# Side-chain edits in a minibinder against a YqcC-like domain-containing protein

Target, a YqcC-like domain-containing protein: MYQQTQAYLNQLSALLKKHEMWQSTPIEAHKLQSQVPFCHDTMAFDQWLQFVFIETIQQLITLEQPLPRNFAIAPMAEMFLVGKAGAEHVIALLSELDAFLGEAND

Starting minibinder: SYLVEGLRRQFRFELRILGMFEHLDENIKSYQELLEIFAKQAGIKDEKKIEKAKKELKKALEKAYKEEKKKQ

Structure prediction before any mutation:
């Protein structure tokens, strides 16, 4: 499970970089203090993927902690990324990740 | 609706994984506002359907909060 999840994170990072949705500099720390879903008041959805989602899942893998289940990020990505170049590829990958992590407890 | 279910799952993620248990009422409002934004973006124009979905979401989030709080 961790190996396949790591593979999804690597693919997601690569897609974000390919489609110019990857920030090469650190995000400002105050933007991570948001109390709003997806931090949508302080950052774009692609920044949330990079600095919150990927970072969090990577930490869980590294620390051998339970991964989140019953995840449904792809429908949210559709709403946030409407009209962005390359969004279809990111959404498709997130759909695969949702299915992989969502099977057990639905 | 799928929007309610998706937002409920995100709320559980933020509670369980990110530990965001504070400011429950403000958080629920934020999720309801996002639900309305997404519903309108998806072409749902019936205000009664949107308000019904927001009430459904609030109930689902309050239930998820209680379940995750018990596990602390």
């Amino acid at each position: 499970m961790y190996q396949q999840t790591q593979a999804y994170l690597n693919q997601l990072s690569a897609l974000l970089k390919k489609h110019e949705m990857w920030q090469s500099t650190p995000i400002e720390a105050h933007k991570l203090q948001s109390q709003v879903p997806f931090c949508h008041d302080t950052m774009a959805f692609d920044q949330w993927l990079q600095f919150v989602f990927i970072e969090t899942i990577q930490q869980l893998i590294t620390l051998e902690q339970p991964l989140p289940r019953n995840f449904a990020i792809a429908p949210m990505a559709e709403m946030f990324l409407v009209g962005k170049a390359g969004a279809e590829h990111v959404i498709a990958l997130l759909s695969e990740l949702d299915a992989f992590l969502g099977e057990a407890n639905d | 609706s799928y929007l309610v279910e998706g937002l409920r799952r995100q709320f559980r993620f933020e509670l369980r994984i990110l530990g965001m248990f504070e400011h429950l009422d403000e958080n629920i409002k934020s999720y309801q506002e996002l639900l309305e934004i997404f519903a309108k973006q998806a072409g749902i124009k019936d205000e009664k359907k949107i308000e019904k979905a927001k009430k459904e979401l609030k109930k689902a989030l309050e239930k998820a909060y209680k379940e995750e709080k018990k596990k602390q």

All structures and outcomes described here are computed predictions about the binding interface, not measurements.

## Gly6Pro/Ser30Ala

Gly6Pro/Ser30Ala is predicted to improve binding over the starting design. In the binder's first helix, Gly6 only grazes target Met76, whereas proline rests against both Pro75 and Met76. In the second helix, Ser30Ala shifts a contact from target Val36 to Pro37. The proline ring plausibly covers nonpolar surface that glycine leaves open, although this candidate cannot separate the edits. It becomes the template, the best design so far and the basis for further edits.

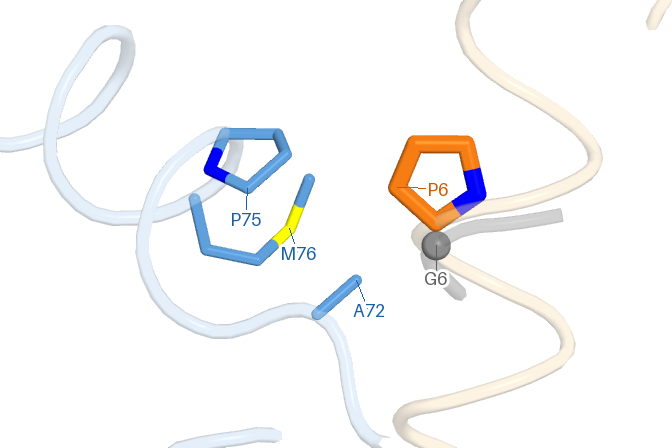
Gly6Pro beside target Ala72, Pro75 and Met76, with the old residue in gray, the new in orange and the target's residues in blue. The close-ups each come from a single predicted structure, whose polar contacts are dashed; a bond that most other predictions lack is treated as absent in the text.

## Phe13Gln/Leu34Met

Phe13Gln/Leu34Met comes out far behind the template in the prediction. Binder Phe13 lies against target Phe53 and Pro68, and binder Leu34 against target Pro37, Phe38 and Phe80. With both replaced, the binder cannot be placed reliably. A polar amide probably suits the first patch poorly, but either edit could contribute, and neither is kept.

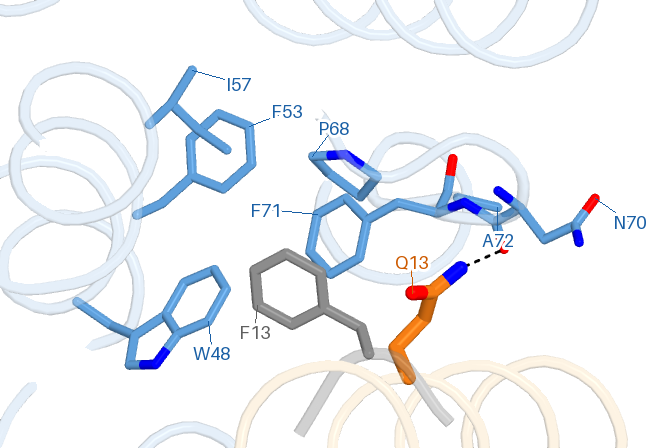
Phe13Gln among target residues including Trp48, Phe53, Pro68 and Phe71.

## Phe13Ser

Phe13Ser alone is predicted to diminish binding greatly and is dropped. A small hydroxyl side chain replaces the ring that meets target Phe53 and Pro68, and again no dependable complex emerges. The inference is that this ring anchors the first helix in a hydrophobic pocket.

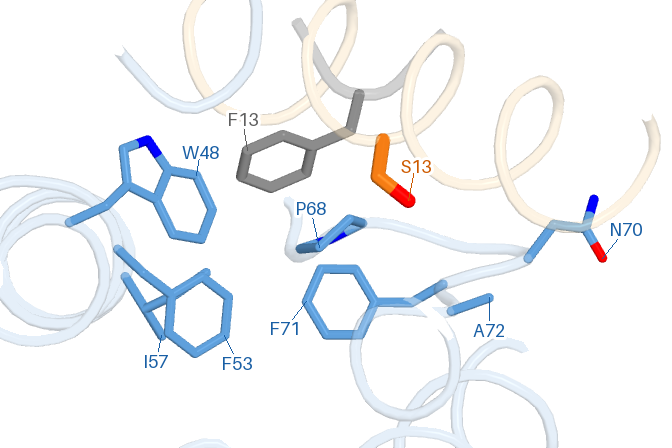
Phe13Ser with target Trp48, Phe53, Ile57, Pro68 and Phe71.

## Tyr2Phe

With Tyr2Phe, the candidate comes out ahead in the prediction and becomes the template. In the binder's N-terminal loop, either ring only brushes target Met79. Elsewhere, binder Arg9 loses contact with target Ala72, and binder Ala30 with target Pro37. The contacts do not explain why removing the hydroxyl helps.

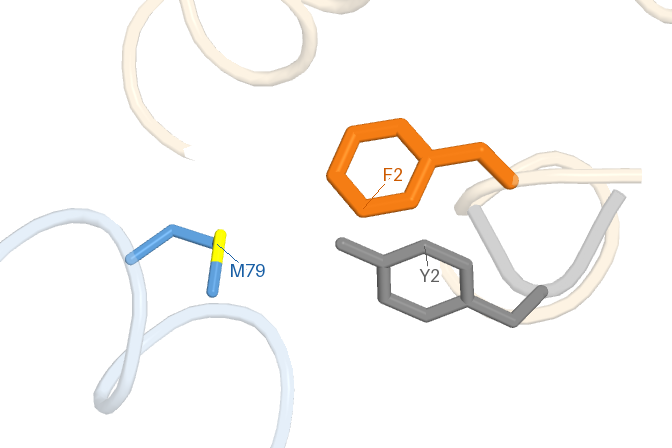
Tyr2Phe near target Met79.

## Leu7Trp/Ile17Val/Leu18Met/Asn27His

Leu7Trp/Ile17Val/Leu18Met/Asn27His is predicted to impair binding severely. In the first helix, Trp7 reaches target Phe38 as well as Met76, Val17 stays on target Pro68, and Met18 trades target Thr56 for Val52. In the second, His27 turns a glancing contact with target Gln35 into a backbone hydrogen bond.

However, binder Glu14 loses its hydrogen bond to the backbone of target Phe38, and binder Leu3 and Gln10 part from target Met79 and Trp48, respectively. The edits together may unseat the first helix, and the template stands.

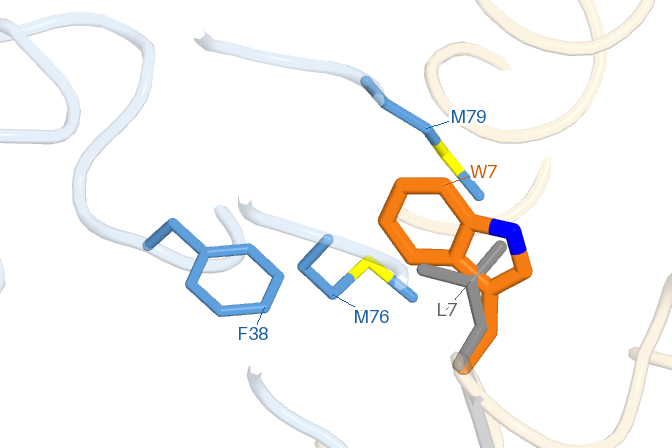
Leu7Trp beside target Phe38, Met76 and Met79.

## Ile37Lys

Ile37Lys falls behind in the prediction and is not kept. Neither residue at this second-helix position touches the target consistently, yet contacts shift elsewhere. The binder gains some with target Ala72, Phe71 and Pro37 and loses others with Met79, Trp48 and His40. Replacing a hydrophobic side chain with a charged one may alter indirectly how the helices sit.

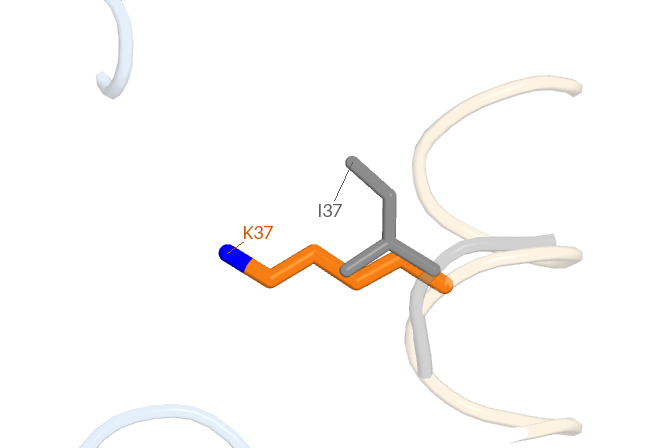
Ile37Lys, with no target residue near enough to draw.

## Tyr31Phe/Phe38Leu

Predicted binding diminishes with Tyr31Phe/Phe38Leu, so both second-helix edits are set aside. Binder position 31 keeps its ring against target Pro37. At binder position 38, leucine still meets target Met79 and Phe80 but no longer reaches Met76. The smaller side chain may cover this nonpolar patch less well, though its effect is not isolated.

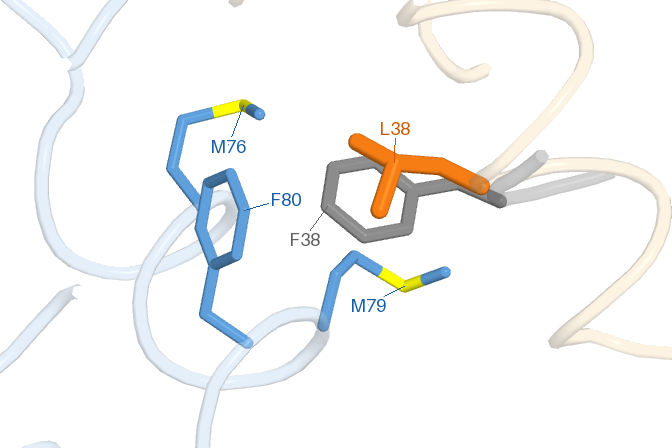
Binder edit Phe38Leu with target Met76, Met79 and Phe80.

## Asn27Leu/Tyr31Phe

The prediction puts Asn27Leu/Tyr31Phe far behind, and the template is unchanged. Before the edits, binder Asn27 skims target Gln35 and binder Tyr31 leans on target Pro37; afterward, the bound arrangement is uncertain. Leucine may be ill suited to a position near a polar glutamine, but so light a contact hardly explains so large a loss.

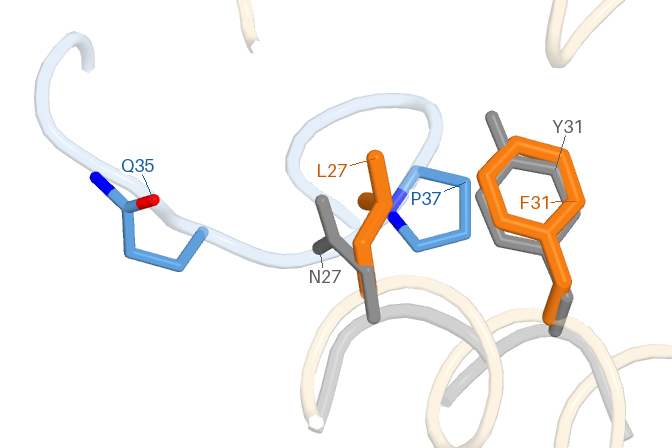
Asn27Leu/Tyr31Phe near target Gln35 and Pro37.

## Arg9Lys

Arg9Lys leaves predicted binding about the same and is not adopted. From the first helix, arginine contacts target Phe71, while lysine contacts both Asn70 and Phe71. Each offers a positive charge on a long aliphatic stem, which may make them interchangeable along this target loop.

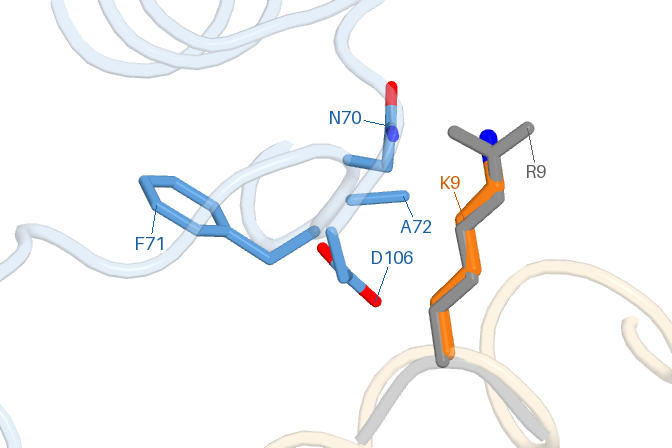
Arg9Lys with target Asn70, Phe71, Ala72 and Asp106.

## Glu14Val/Ile17Phe/Phe38Gln/Gln41Ile

Glu14Val/Ile17Phe/Phe38Gln/Gln41Ile is predicted to impair binding greatly and is discarded. In the template, binder Glu14 and Gln41 form hydrogen bonds to the target backbone at Phe38 and Met79, respectively, which valine and isoleucine side chains cannot do. Ile17Phe adds bulk beside target Pro68, and Phe38Gln offers a polar group to target Met76, Met79 and Phe80. With no trustworthy model of the new complex, any of these mismatches could be responsible.

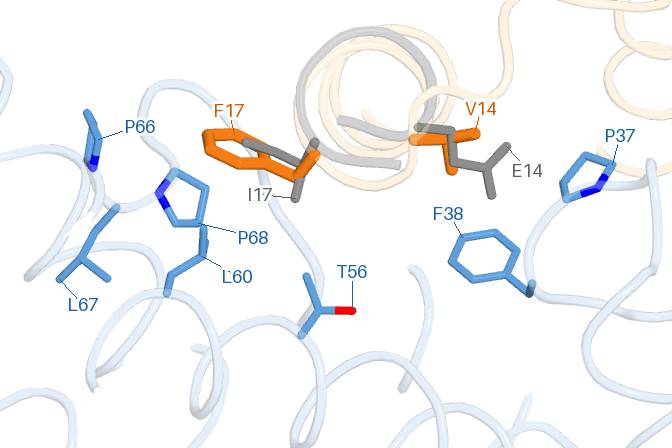
Glu14Val/Ile17Phe among target residues including Phe38, Thr56, Leu60 and Pro68.

## Ala42Gln

Ala42Gln comes out behind in the prediction and is left out. Alanine at this second-helix position has no lasting target contact. Glutamine reaches target Met79, but binder Phe38, a helical turn away, loses target Met76. The longer side chain may gain its contact at the expense of a neighbor's fit.

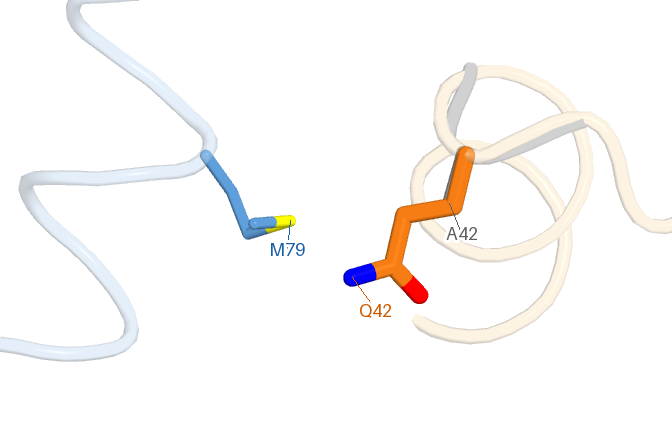
Ala42Gln beside target Met79.

## Asp25Glu

Asp25Glu comes out roughly level in the prediction, so the template stays. Neither acid engages the target steadily from this part of the second helix. The edit preserves the charge and adds only a methylene group, consistent with its lack of effect.

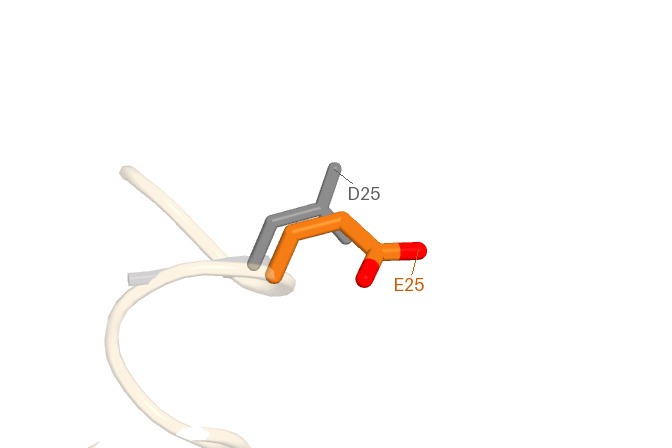
Asp25Glu, with no target residue close enough to appear.

## Arg9Lys/Phe21Asp/Glu22Gly/Tyr31Phe

Arg9Lys/Phe21Asp/Glu22Gly/Tyr31Phe is predicted to boost binding, and all four edits enter the template. Binder Lys9 meets target Ala72 as well as Phe71, and binder Phe31 remains on target Pro37. In the loop between the binder's helices, Asp21 and Gly22 only graze target Gln35, much as Glu22 does before the edit; the old Phe21 has no stable contact. Elsewhere, binder Leu3 gains target Met76 and binder Phe13 gains target Trp48, while binder Met20 and Phe38 lose target Gln35 and Met76, respectively.

Aspartate and glycine are common in turns, so the new loop may help seat the helices. That would fit the neutral result for Arg9Lys alone, but no single edit can be credited. Tyr31Phe, present in two earlier losses, is evidently tolerated here.

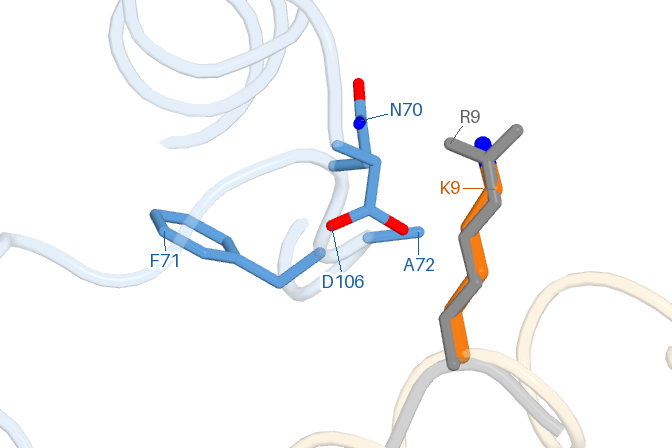
Arg9Lys alongside target Asn70, Phe71, Ala72 and Asp106.

## Pro6Met

Pro6Met lands far behind the new template in the prediction, and proline stays. Methionine keeps the contact with target Pro75 and adds Met76, while binder Glu14 gains target Pro37 and binder Phe38 regains target Met76. Against this, binder Leu3 loses target Met76, and binder Arg12 loses both its hydrogen bond to the backbone of target Arg69 and its salt bridge to target Asp106. A compact, rigid proline may position the first helix in a way that a long, flexible side chain does not.

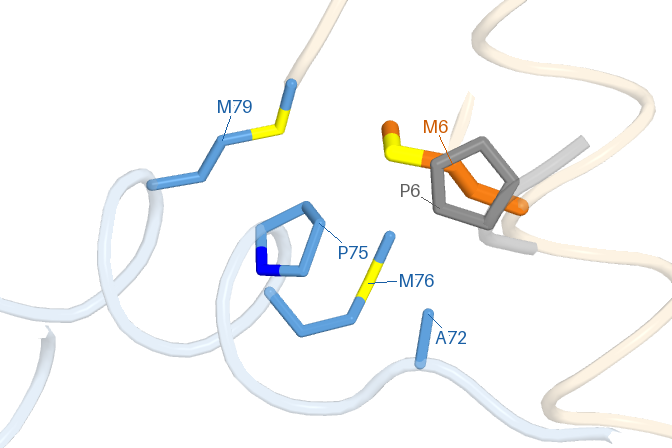
Pro6Met with target Ala72, Pro75, Met76 and Met79.

## Ala30Ser

The reversion Ala30Ser makes little difference to predicted binding, and alanine is retained. Both small side chains rest on target Val36, and with serine, binder Glu14 also meets target Pro37. This suggests that Gly6Pro supplies the first candidate's gain, although the template has since changed.

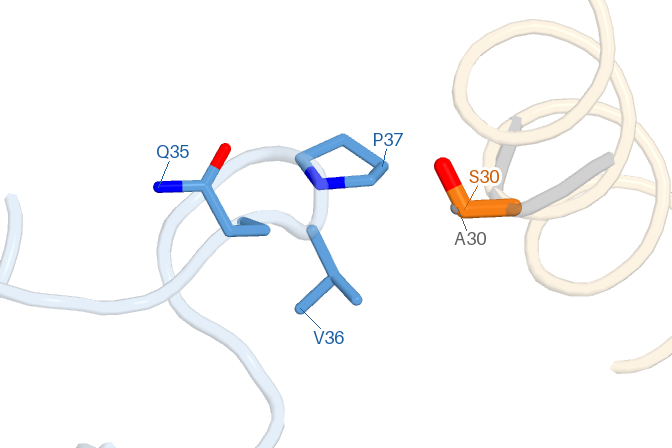
Ala30Ser beside target Gln35, Val36 and Pro37.

## Lys9Met/Phe13Leu/Phe31Tyr/Phe38Val

Predicted binding diminishes sharply with Lys9Met/Phe13Leu/Phe31Tyr/Phe38Val, which is not carried forward. In the template, binder Phe13 nestles among target Trp48, Phe53, Pro68 and Phe71, and binder Phe38 covers target Met79 and Phe80. Both rings give way to smaller aliphatic groups, while the other edits remove a charge near target Phe71 and restore a hydroxyl near target Pro37. No reliable binding mode results. Lost aromatic packing is a likely cause, though the edits cannot be disentangled.

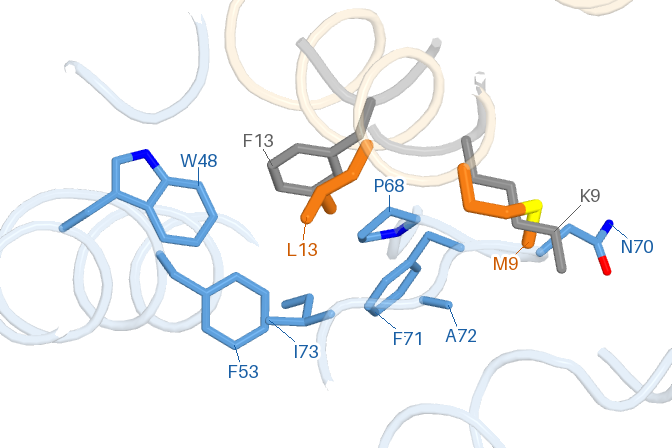
Lys9Met/Phe13Leu among target residues including Trp48, Phe53, Pro68, Phe71 and Ala72.

## Arg12Met/Ile17Ala/Asp21Gly/Asp25Glu

Arg12Met/Ile17Ala/Asp21Gly/Asp25Glu is predicted to impair binding, and the template holds. Methionine at binder position 12 gives up arginine's links to target Arg69 and Asp106. Alanine at position 17 loses target Pro68 and only brushes Thr56. Binder positions 21 and 25 still have little or no target contact, so the first-helix edits are the likelier causes.

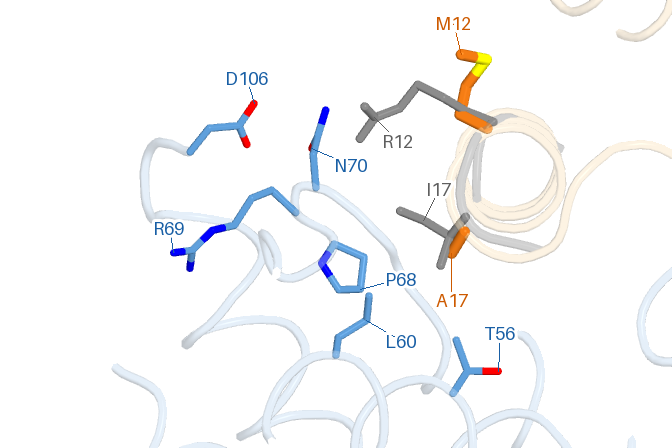
Arg12Met/Ile17Ala with target residues including Thr56, Pro68, Arg69 and Asp106.

## Leu7Phe/Phe13Val

Leu7Phe/Phe13Val comes out far behind in the prediction and is dropped. Binder position 7 grows bulkier beside target Met76, while position 13 loses the ring that meets target Trp48, Phe53, Pro68 and Phe71. The binder's placement becomes unreliable, as in every candidate that replaces Phe13. Valine is probably too small for the pocket, though Leu7Phe may contribute.

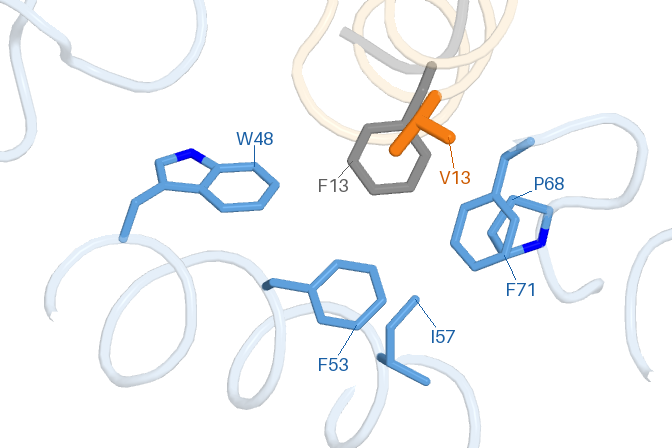
Phe13Val with target Trp48, Phe53, Ile57, Pro68 and Phe71.

## The resulting design

The best design carries Tyr2Phe/Gly6Pro/Arg9Lys/Phe21Asp/Glu22Gly/Ser30Ala/Tyr31Phe. It comes out far ahead of the starting minibinder in the prediction, and its interface is modelled with confidence.

Its sequence: SFLVEPLRKQFRFELRILGMDGHLDENIKAFQELLEIFAKQAGIKDEKKIEKAKKELKKALEKAYKEEKKKQ

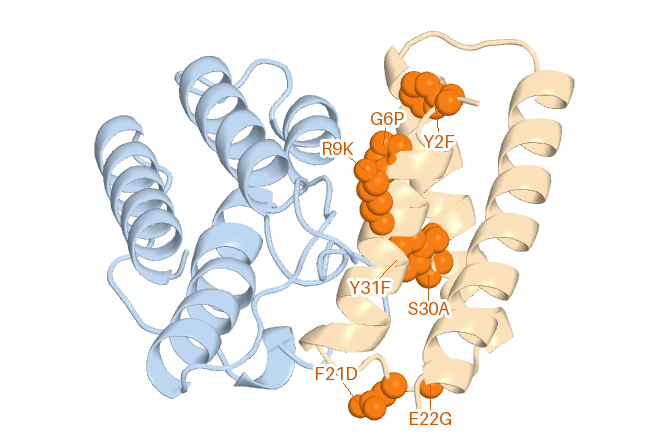
The whole final complex, with the target in pale blue, the binder in pale orange and side chains that differ from the start as orange spheres.

## What the target wants from a binder

On the binder's first helix, the predictions favor phenylalanine at position 13, set among target Trp48, Phe53, Pro68 and Phe71, and a compact proline at position 6 against target Pro75. Aliphatic side chains at binder positions 7, 17 and 18 extend this nonpolar face. On the second helix, the favored design uses a small residue at 30 and an aromatic ring at 31 against target Val36 and Pro37. Binder Leu34 and Phe38 together span the surface from target Pro37 to Met79 and Phe80.

Polar contacts complete the modelled interface. Binder Arg12 and Arg16 form salt bridges with target Asp106, and binder Arg12, Glu14 and Gln41 form hydrogen bonds to the target backbone, although none is tested alone. At the margins, the predictions favor binder Phe2 and, as part of a combined edit, the Asp21 and Gly22 loop.

The predictions argue most clearly against replacing binder Phe13 or putting methionine at position 6. They also disfavor lysine at 37, glutamine at 42, and combinations that remove the ring at 38 or the polar links. Larger side chains that reach more of the target but displace established contacts are best avoided.